# Fitting a nanobody to the strands and loops of an IrrE-like protein

How does a binder grip a surface that is partly oily and partly polar? The target here, an IrrE N-terminal-like domain-containing protein from Brevibacterium, poses that problem. Its strands present valine, isoleucine and aromatic side chains that favor close packing. The neighboring loops add charges and backbone groups, which are costly to bury without a hydrogen-bonding partner.

Target sequence: MKNLFALAESKGIKVQEVQLRAFRGFYVKEVKIIVVSSLLNTAQKRTTLAHELGHAHYGDEAVLDQPMHEWQERRADEWAAQFLIAPQQYAEAESLHGPHPGAIAQHLNVTRELTEVWQTLIRKAA

Starting nanobody: QVQLQESGGGLVQAGGSLRLSCAASGNISDDDFNGWYRQAPGKEREFVAAIINEDYTFYADSVKGRFTISRDNAKNTVYLQMNSLKPEDTAVYYCASRNGRYWGQGTQVTVSS

Backbone model:
């Protein structure tokens, strides 16, 4: 969390926790704010904040076009995975727990879904 | 899908007041980020105010203390009460939902000196 808050601050982005039941979070470019649900656990908050910082990194604006929206979401997830999960950290977690994304996610304090994104990125090979 | 319809714009003298309304229909959540944006001729669109639920409000510095955003969840309507209006507030005002994914058609506000 501290590294993520420092990154947000360096970009002039305010991070605010709000009790959201329908969403995990969102980024509002024109206001320079990230909202994260106060109902999330630590792994979910880390993952959500990194995802929204991914949107900030790319300068994403909300779009009506569904394929474009889905591409923006994938790109933000990929950014978050690379930011939160270093290859060495992943290798250490995998050596302890096997290639099981749930166990690795728990070790890395991120969501299982983000771990799966990271695994997919490795299979693509740069 | 969400549909947004603004109303309440018009011509007003400096120092006057207007209340804008944004009626929303379709698949709506109380958690949606509902906001007002404005665009004056020859300028970029700028953020004015936003609300999440009925409790969390956000304002541009240029309108703090003069404008108040509120929401009636039973009517799915967001209001922007604009007081102490200045010629600089002249613009087309747009309401938006889901962080700008859905937009209304806009309503003109003209503040004469």
């Amino acid at each position: 969390m501290k590294n993520l808050f420092a990154l947000a601050e360096s970009k002039g982005i305010k991070v605010q926790e709000v009790q959201l039941r329908a969403f995990r979070g969102f980024y509002v470019k024109e206001v320079k704010i990230i909202v994260v649900s106060s109902l999330l656990n630590t792994a979910q908050k880390r993952t959500t904040l990194a995802h929204e910082l991914g949107h900030a990194h790319y300068g994403d604006e909300a779009v009506l076009d569904q394929p474009m929206h889905e591409w923006q979401e994938r790109r933000a997830d990929e950014w978050a995975a690379q930011f939160l999960i270093a290859p060495q950290q992943y290798a250490e977690a995998e050596s302890l727990h096997g290639p099981h994304p749930g166990a690795i996610a728990q070790h890395l304090n991120v969501t299982r879904e983000l771990t799966e994104v990271w695994q997919t990125l490795i299979r693509k090979a740069a | 899908q969400v549909q947004l319809q603004e109303s309440g714009g018009g011509l007003v003298q400096a120092g006057g007041s207007l209340r804008l309304s944004c009626a929303a229909s379709g698949n709506i959540s109380d958690d949606d980020f509902n906001g007002w944006y404005r665009q004056a001729p020859g300028k970029e669109r700028e953020f004015v105010a936003a609300i999440i639920n009925e409790d969390y409000t956000f304002y541009a510095d240029s309108v703090k203390g003069r404008f108040t955003i509120s929401r009636d969840n039973a009517k799915n309507t967001v209001y922007l009460q604009m007081n102490s209006l200045k010629p600089e507030d002249t613009a087309v005002y747009y309401c938006a939902s889901r962080n700008g994914r859905y937009w209304g058609q806009g309503t003109q506000v003209t503040v004469s000196s």

Residues are numbered sequentially along each chain, with no antibody numbering scheme. None of these binders has been made or tested, and all structures and outcomes are computed.

At the start, the binder's CDR1 loop rests D32 on target F23 and F33 on target F26. In CDR2, I52, Y56 and F58 meet target V35, V18 and I33, respectively. Framework F47 lies against target E30 and V31, while R101 in CDR3 reaches target Q66 and H69.

Every swap is in the binder. Each variant is built on and compared with the template, the best design so far.

## 1. N53G and N99F

With N53G in CDR2 and N99F in CDR3, predicted affinity is essentially unchanged. Position 53 only grazes the target, at V18 and Q19 before and at Q19 and L20 after. Position 99 trades faint contact with target Y27, V28 and A62 for packing against F26. That aromatic pairing brings no net gain here, and the starting design remains the template.

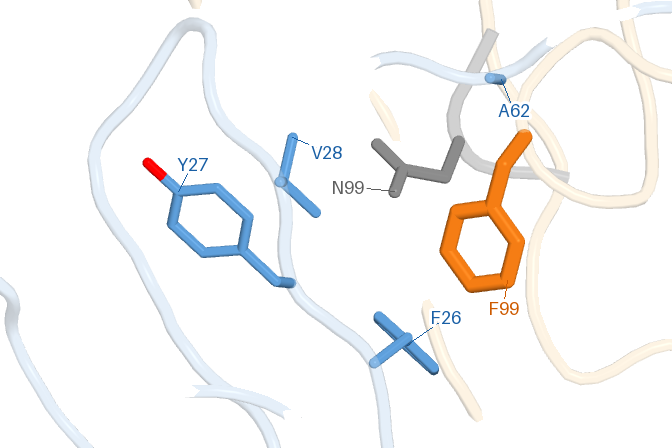
N99F beside target F26, Y27, V28 and A62, with the old side chain in gray, the new one in orange and target residues in blue. Throughout, dashed lines are the polar contacts of just the one model drawn; the description keeps to bonds found in a majority of the models.

## 2. S29P and Y56A

Combining S29P in CDR1 with Y56A in CDR2 makes the modelled interaction weaker. Proline reaches target A22, where serine had no steady contact, and binder D31 now meets target R21. Alanine still touches target V18, but a methyl group covers much less than a tyrosine ring. That may explain the loss, though proline could also constrain its loop unhelpfully.

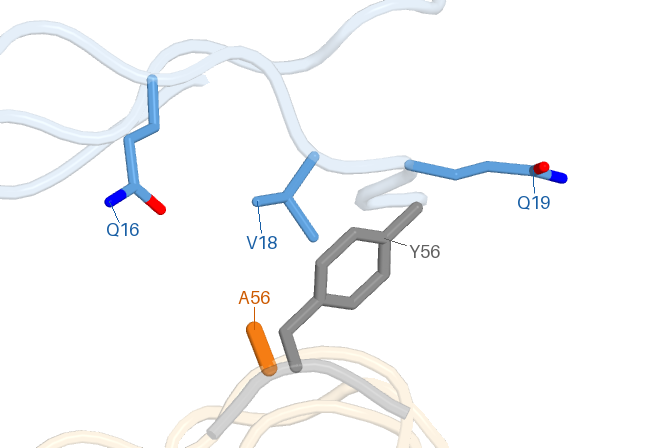
Y56A with target Q16, V18 and Q19.

## 3. N53G, E54D and D55G

Three adjacent CDR2 swaps, N53G, E54D and D55G, raise predicted affinity. Position 54, previously without a steady contact, now forms a backbone-to-backbone hydrogen bond with target Q19. Position 53 still only skims the surface, and 55 stays clear of it. Glycines allow tight turns, so the loop may present its backbone more easily, but no single swap can be credited. This variant becomes the template.

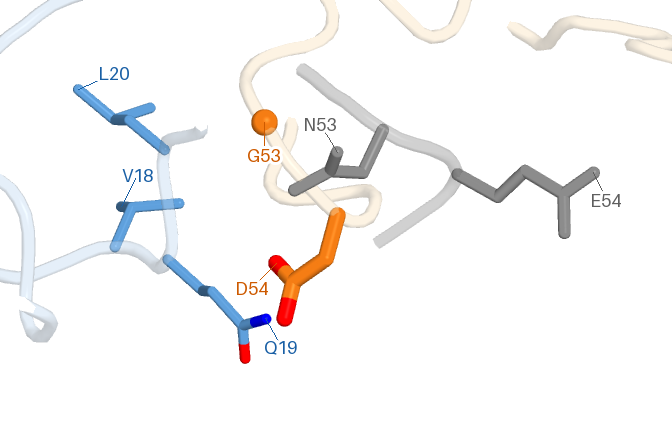
N53G and E54D near target V18, Q19 and L20, with the old binder laid onto the new pose.

## 4. D32W, F33N and R101W

Predicted affinity falls sharply with D32W and F33N in CDR1 plus R101W in CDR3. No reliable bound arrangement emerges, so only the old contacts offer clues.

In the template, D32 nestles against target L20 through F23 and hydrogen-bonds to the backbone of R21, A22 and F23. Binder F33 covers target F26 and V28, while R101 hydrogen-bonds to target Q66 and the V63 backbone. All three side chains change character at once, leaving the cause unresolved.

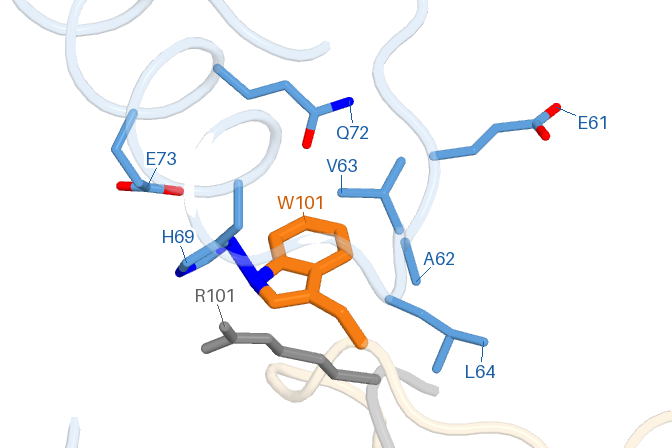
R101W with target residues including A62, V63, L64 and H69.

## 5. R98H and N99F

The CDR3 pair R98H and N99F underperforms in silico. Histidine only brushes target F23, where arginine packed. Phenylalanine lies against target F23 and F26 but gives up the hydrogen bond that N99 makes to the Y27 backbone in this template. Binder R101 also loses target V63 and H69, and Y102 loses L64, suggesting a wider disturbance of the loop.

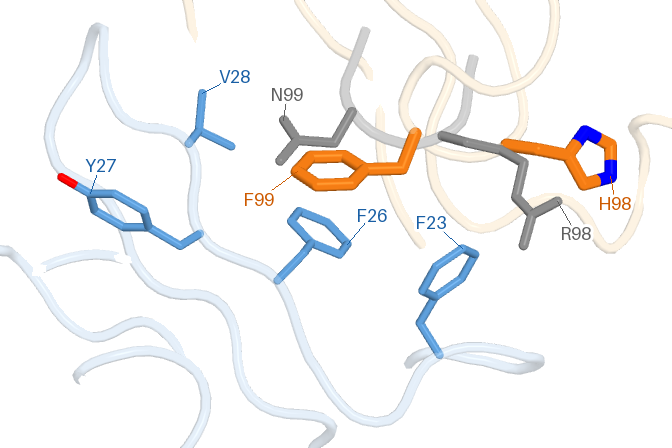
R98H and N99F beside target F23, F26, Y27 and V28.

## 6. R98H

On its own, R98H leaves predicted affinity about level. Histidine packs against target F23 as arginine did. Binder D31 gains a backbone hydrogen bond and D32 a salt bridge with target R21, while D32's packing on A22 and R101's on H69 disappear. The previous loss therefore seems to involve N99F, alone or in combination. The template keeps R98.

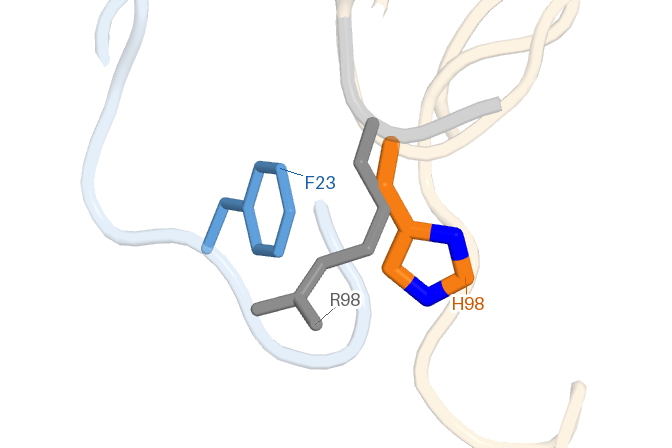
R98H next to target F23.

## 7. D32Y and G53L

Pairing D32Y in CDR1 with G53L in CDR2 gives a much poorer predicted binder. Its placement on the target is too uncertain to read contacts from. Tyrosine is unlikely to reproduce the compact aspartate's hydrogen bonds to the target backbone, and leucine adds bulk to a turn near target V18 through L20. Either could be responsible.

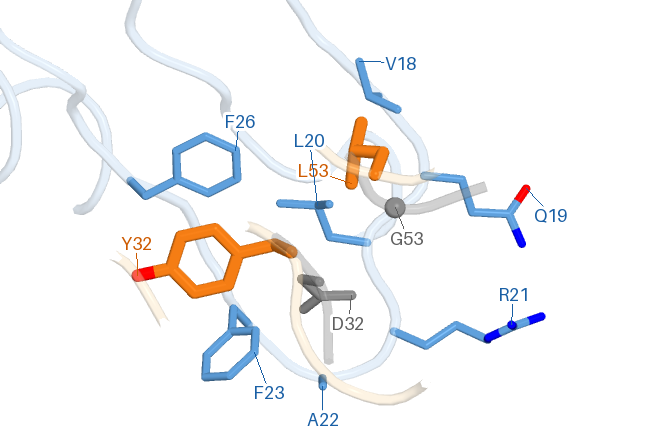
D32Y and G53L along target V18 through F23 and F26.

## 8. F33S, G53A and Y102Q

The modelled interaction gets far weaker with F33S, G53A and Y102Q, one swap in each CDR. Again there is no trustworthy pose. The swaps remove the binder's rings from target F26 and V28 and from L64, and restrict the CDR2 turn. Polar replacements plausibly suit those oily patches badly, but the effects cannot be separated.

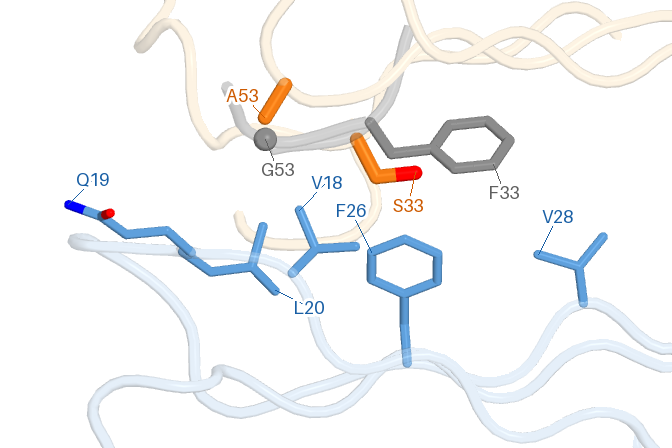
F33S and G53A with target V18, Q19, L20, F26 and V28.

## 9. N34D and F58L

N34D in CDR1 together with F58L in CDR2 outperforms the template in silico. Neither residue at 34 has a steady target contact. Leucine at 58 keeps target I33 and adds V28, so its branched shape may fit these aliphatic neighbors better than a flat ring does. Meanwhile, framework W103 replaces Y102 against target L64. Both swaps enter the template.

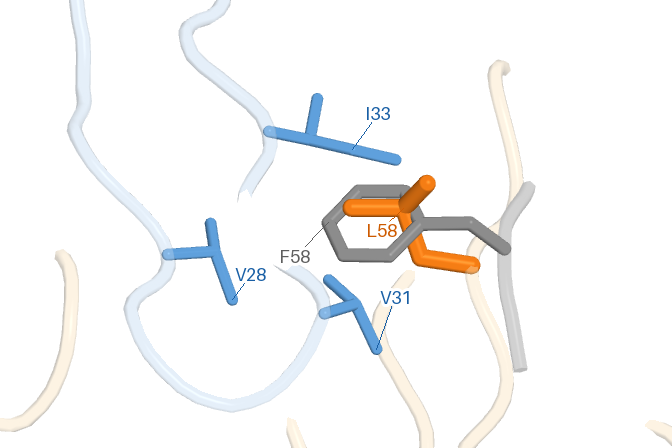
F58L among target V28, V31 and I33.

## 10. D32N and L58F

With D32N in CDR1 and the reversal L58F in CDR2, predicted affinity is much lower. Aspartate packed against target L20, R21, F23 and F26, but asparagine keeps only L20 and loses the hydrogen bonds to the loop backbone. At 58, phenylalanine retains target I33 but meets V31 in place of V28. Two parts of the interface change, and either could account for the drop.

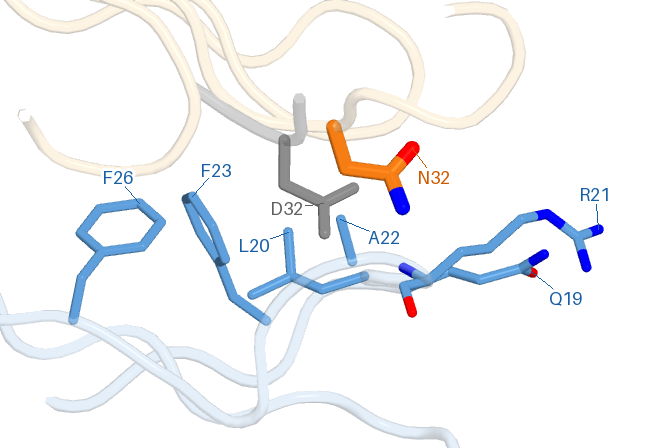
D32N beside target Q19 through F23 and F26.

## 11. Y56I, Y59S and N99T

Y56I and Y59S in CDR2, with N99T in CDR3, yield a poorer predicted binder. Isoleucine holds target V18 but misses Q16, which tyrosine also covers in this template. Serine drops a marginal contact with target V31, and threonine packs against F26 as asparagine did. Binder D32 also leaves target F26. Shorter reach at 56 is one possible cause.

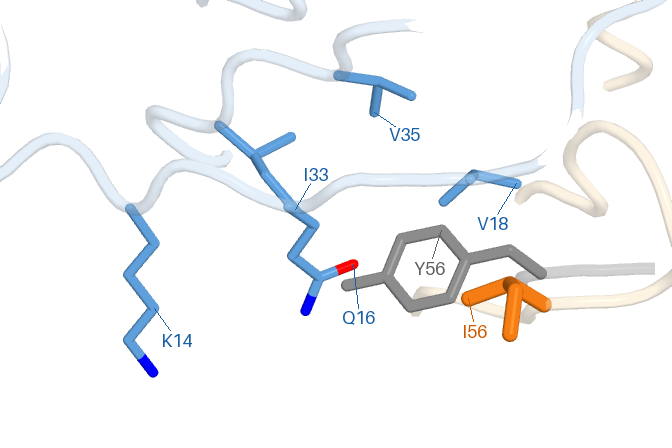
Y56I with target K14, Q16, V18, I33 and V35.

## 12. F33L

The single CDR1 swap F33L sends predicted affinity steeply down. Leucine hardly reaches target F26, against which phenylalanine packed. The neighbors rearrange too: binder D31 takes over D32's packing on target L20 and R21 and its hydrogen bond to the R21 backbone. Hydrophobicity alone appears insufficient here, and the ring may help position CDR1 as well as cover F26.

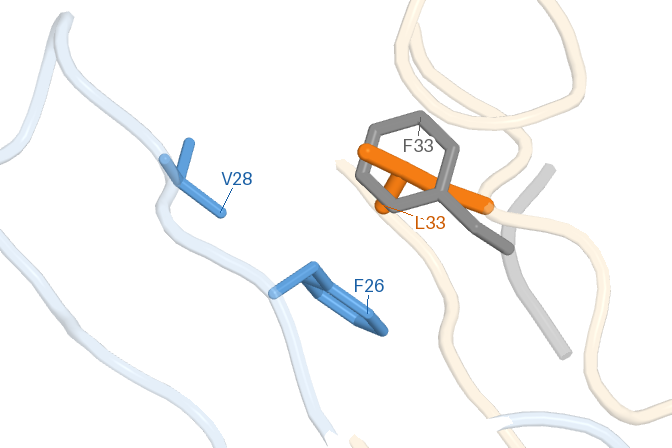
F33L facing target F26 and V28.

## 13. Y56H

Predicted affinity falls with Y56H in CDR2. Histidine stays on target V18 and exchanges packing against Q16 for a hydrogen bond to it. Elsewhere, binder D32 loses target F26 and L58 loses V28. The new bond apparently does not make up for tyrosine's broader surface, in keeping with the alanine and isoleucine variants.

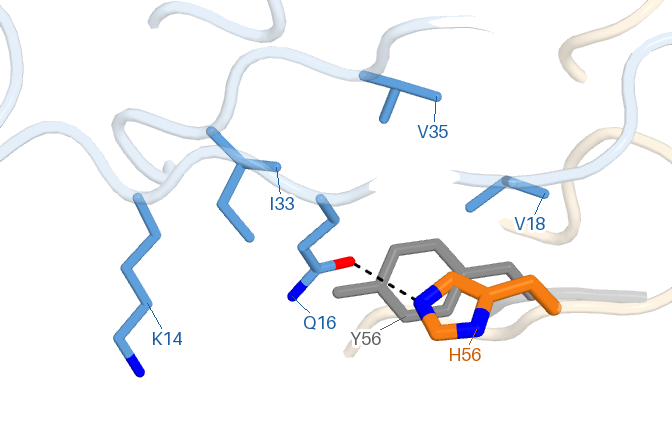
Y56H with target K14, Q16, V18, I33 and V35.

## 14. L58F

Tried alone, L58F in CDR2 makes the modelled interaction much weaker. The ring again touches target V31 and I33 and abandons V28. This isolates the value of leucine in the current template, probably through its fit between V28 and I33. It also means that variant 10 cannot establish a separate cost for D32N.

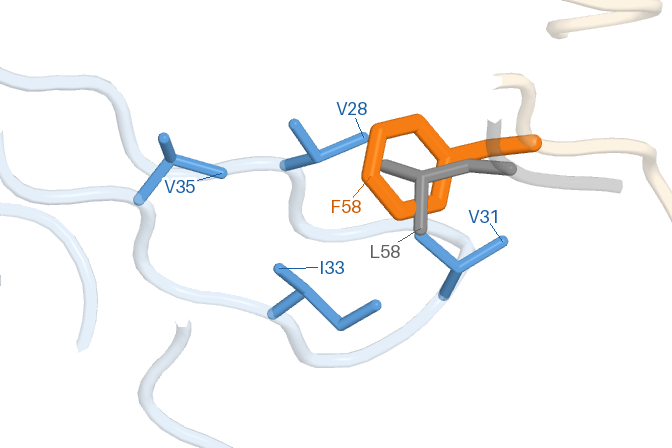
L58F among target V28, V31, I33 and V35.

## 15. D32N and G100Y

D32N in CDR1 with G100Y in CDR3 underperforms badly in silico. Asparagine merely grazes target L20 and R21, and the hydrogen bonds to the backbone vanish again. A carboxylate can accept bonds from backbone NH groups through both oxygens, which a neutral amide cannot match. Tyrosine packs against target A62, where glycine only brushed A62 and L64, but it may also strain CDR3, so the blame remains uncertain.

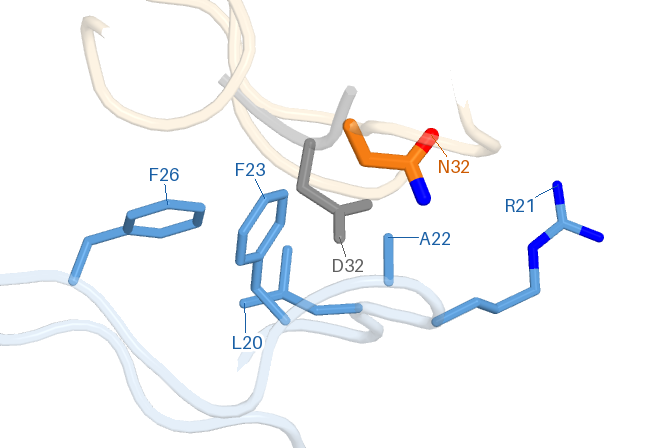
D32N beside target L20 through F23 and F26.

## 16. R101T

After R101T in CDR3, predicted affinity hardly moves. Arginine's hydrogen bond to target Q66 and its packing against H69 are gone, leaving threonine in faint contact with L64. Those contacts seem to be worth little overall, perhaps because water satisfies the same polar groups. The template retains R101.

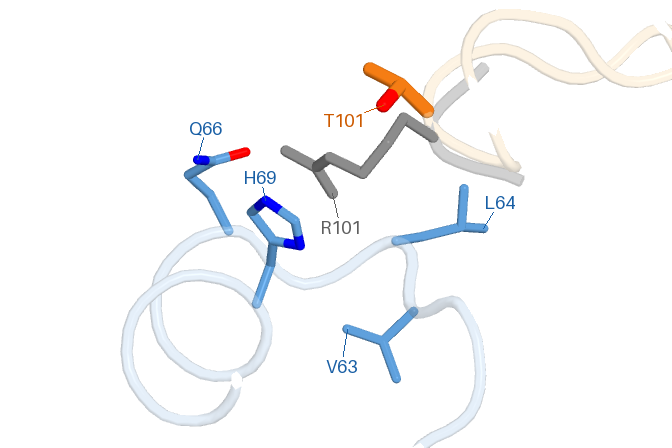
R101T near target V63, L64, Q66 and H69.

## 17. N99F

With N99F alone in CDR3, predicted affinity rises. Both side chains pack against target F26, but phenylalanine offers a larger nonpolar face. Binder F33 regains target V28, although framework R71 now sits near the like-charged target R21.

Context appears to matter. Unlike in variant 5, there is no hydrogen bond to target Y27 to sacrifice, though that does not explain the flat result of variant 1. Both earlier tests also carried a second swap. F99 joins the template.

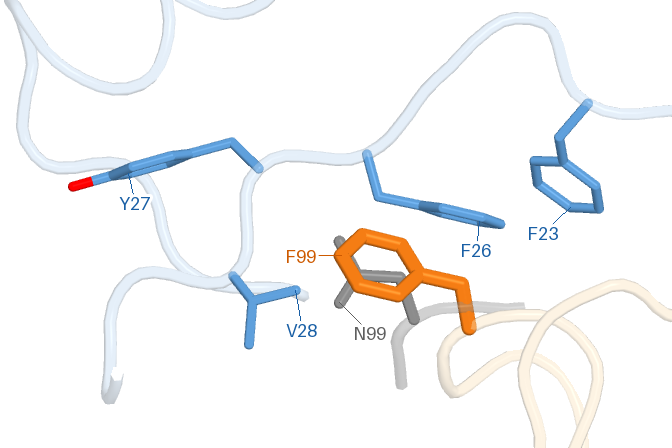
N99F beside target F23, F26, Y27 and V28.

## 18. S29A

S29A in CDR1 performs about as well as the template in silico. Serine and alanine both just brush target R21, suggesting that the hydroxyl contributes little. Binder Y56 picks up target V35 while F33 loses V28. The template keeps S29.

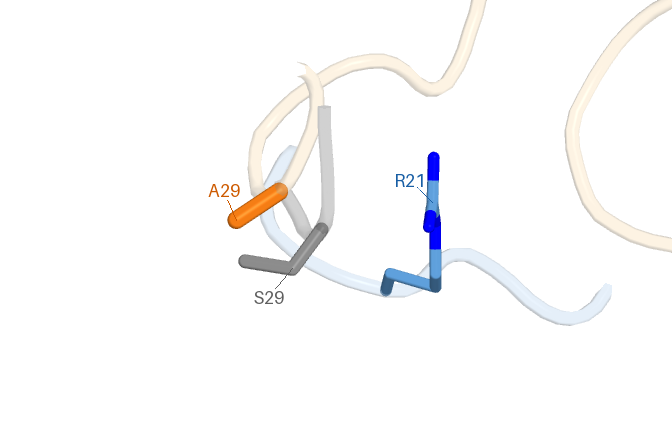
S29A near target R21.

## The final design

Variant 17 is the best overall and a far better predicted binder than the start. It carries N34D, N53G, E54D, D55G, F58L and N99F, and its interface is modelled with confidence.

Final sequence: QVQLQESGGGLVQAGGSLRLSCAASGNISDDDFDGWYRQAPGKEREFVAAIIGDGYTLYADSVKGRFTISRDNAKNTVYLQMNSLKPEDTAVYYCASRFGRYWGQGTQVTVSS

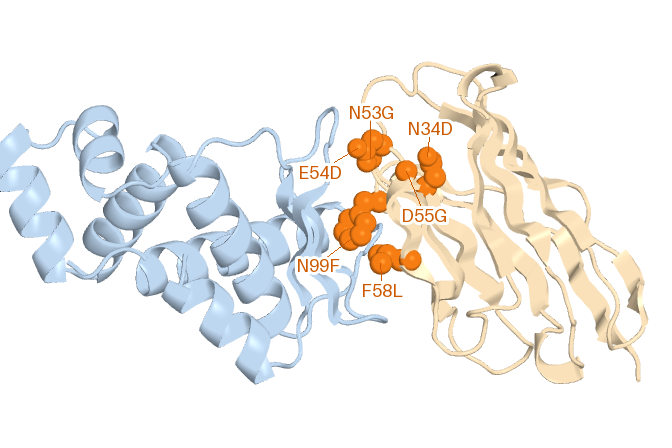
The whole final complex, with the target in pale blue, the binder in pale orange and side chains that differ from the start as orange spheres.

## What this target wants

The predictions favor side chains shaped to each patch of the strands. Target F26 takes aromatic partners at binder 33 and, in the final setting, 99. Target V28 and I33 favor leucine at 58, while Q16 and V18 favor a broad tyrosine at 56. Binder F47, I52 and W103 add further packing, but were never varied.

Along the target's Q19 to F23 loop, the favored designs bond to the backbone, using aspartate at binder 32 and the main chain at 54 in a glycine-flanked turn. Every variant replacing D32 is a much poorer predicted binder, although each carries other swaps too.

Binder positions 29, 98 and 101 tolerate the alanine, histidine and threonine tried there singly. The predictions argue against losing the ring at 33, shrinking 56 or restoring phenylalanine at 58 and, less conclusively, against replacing D32 or adding a side chain at G53.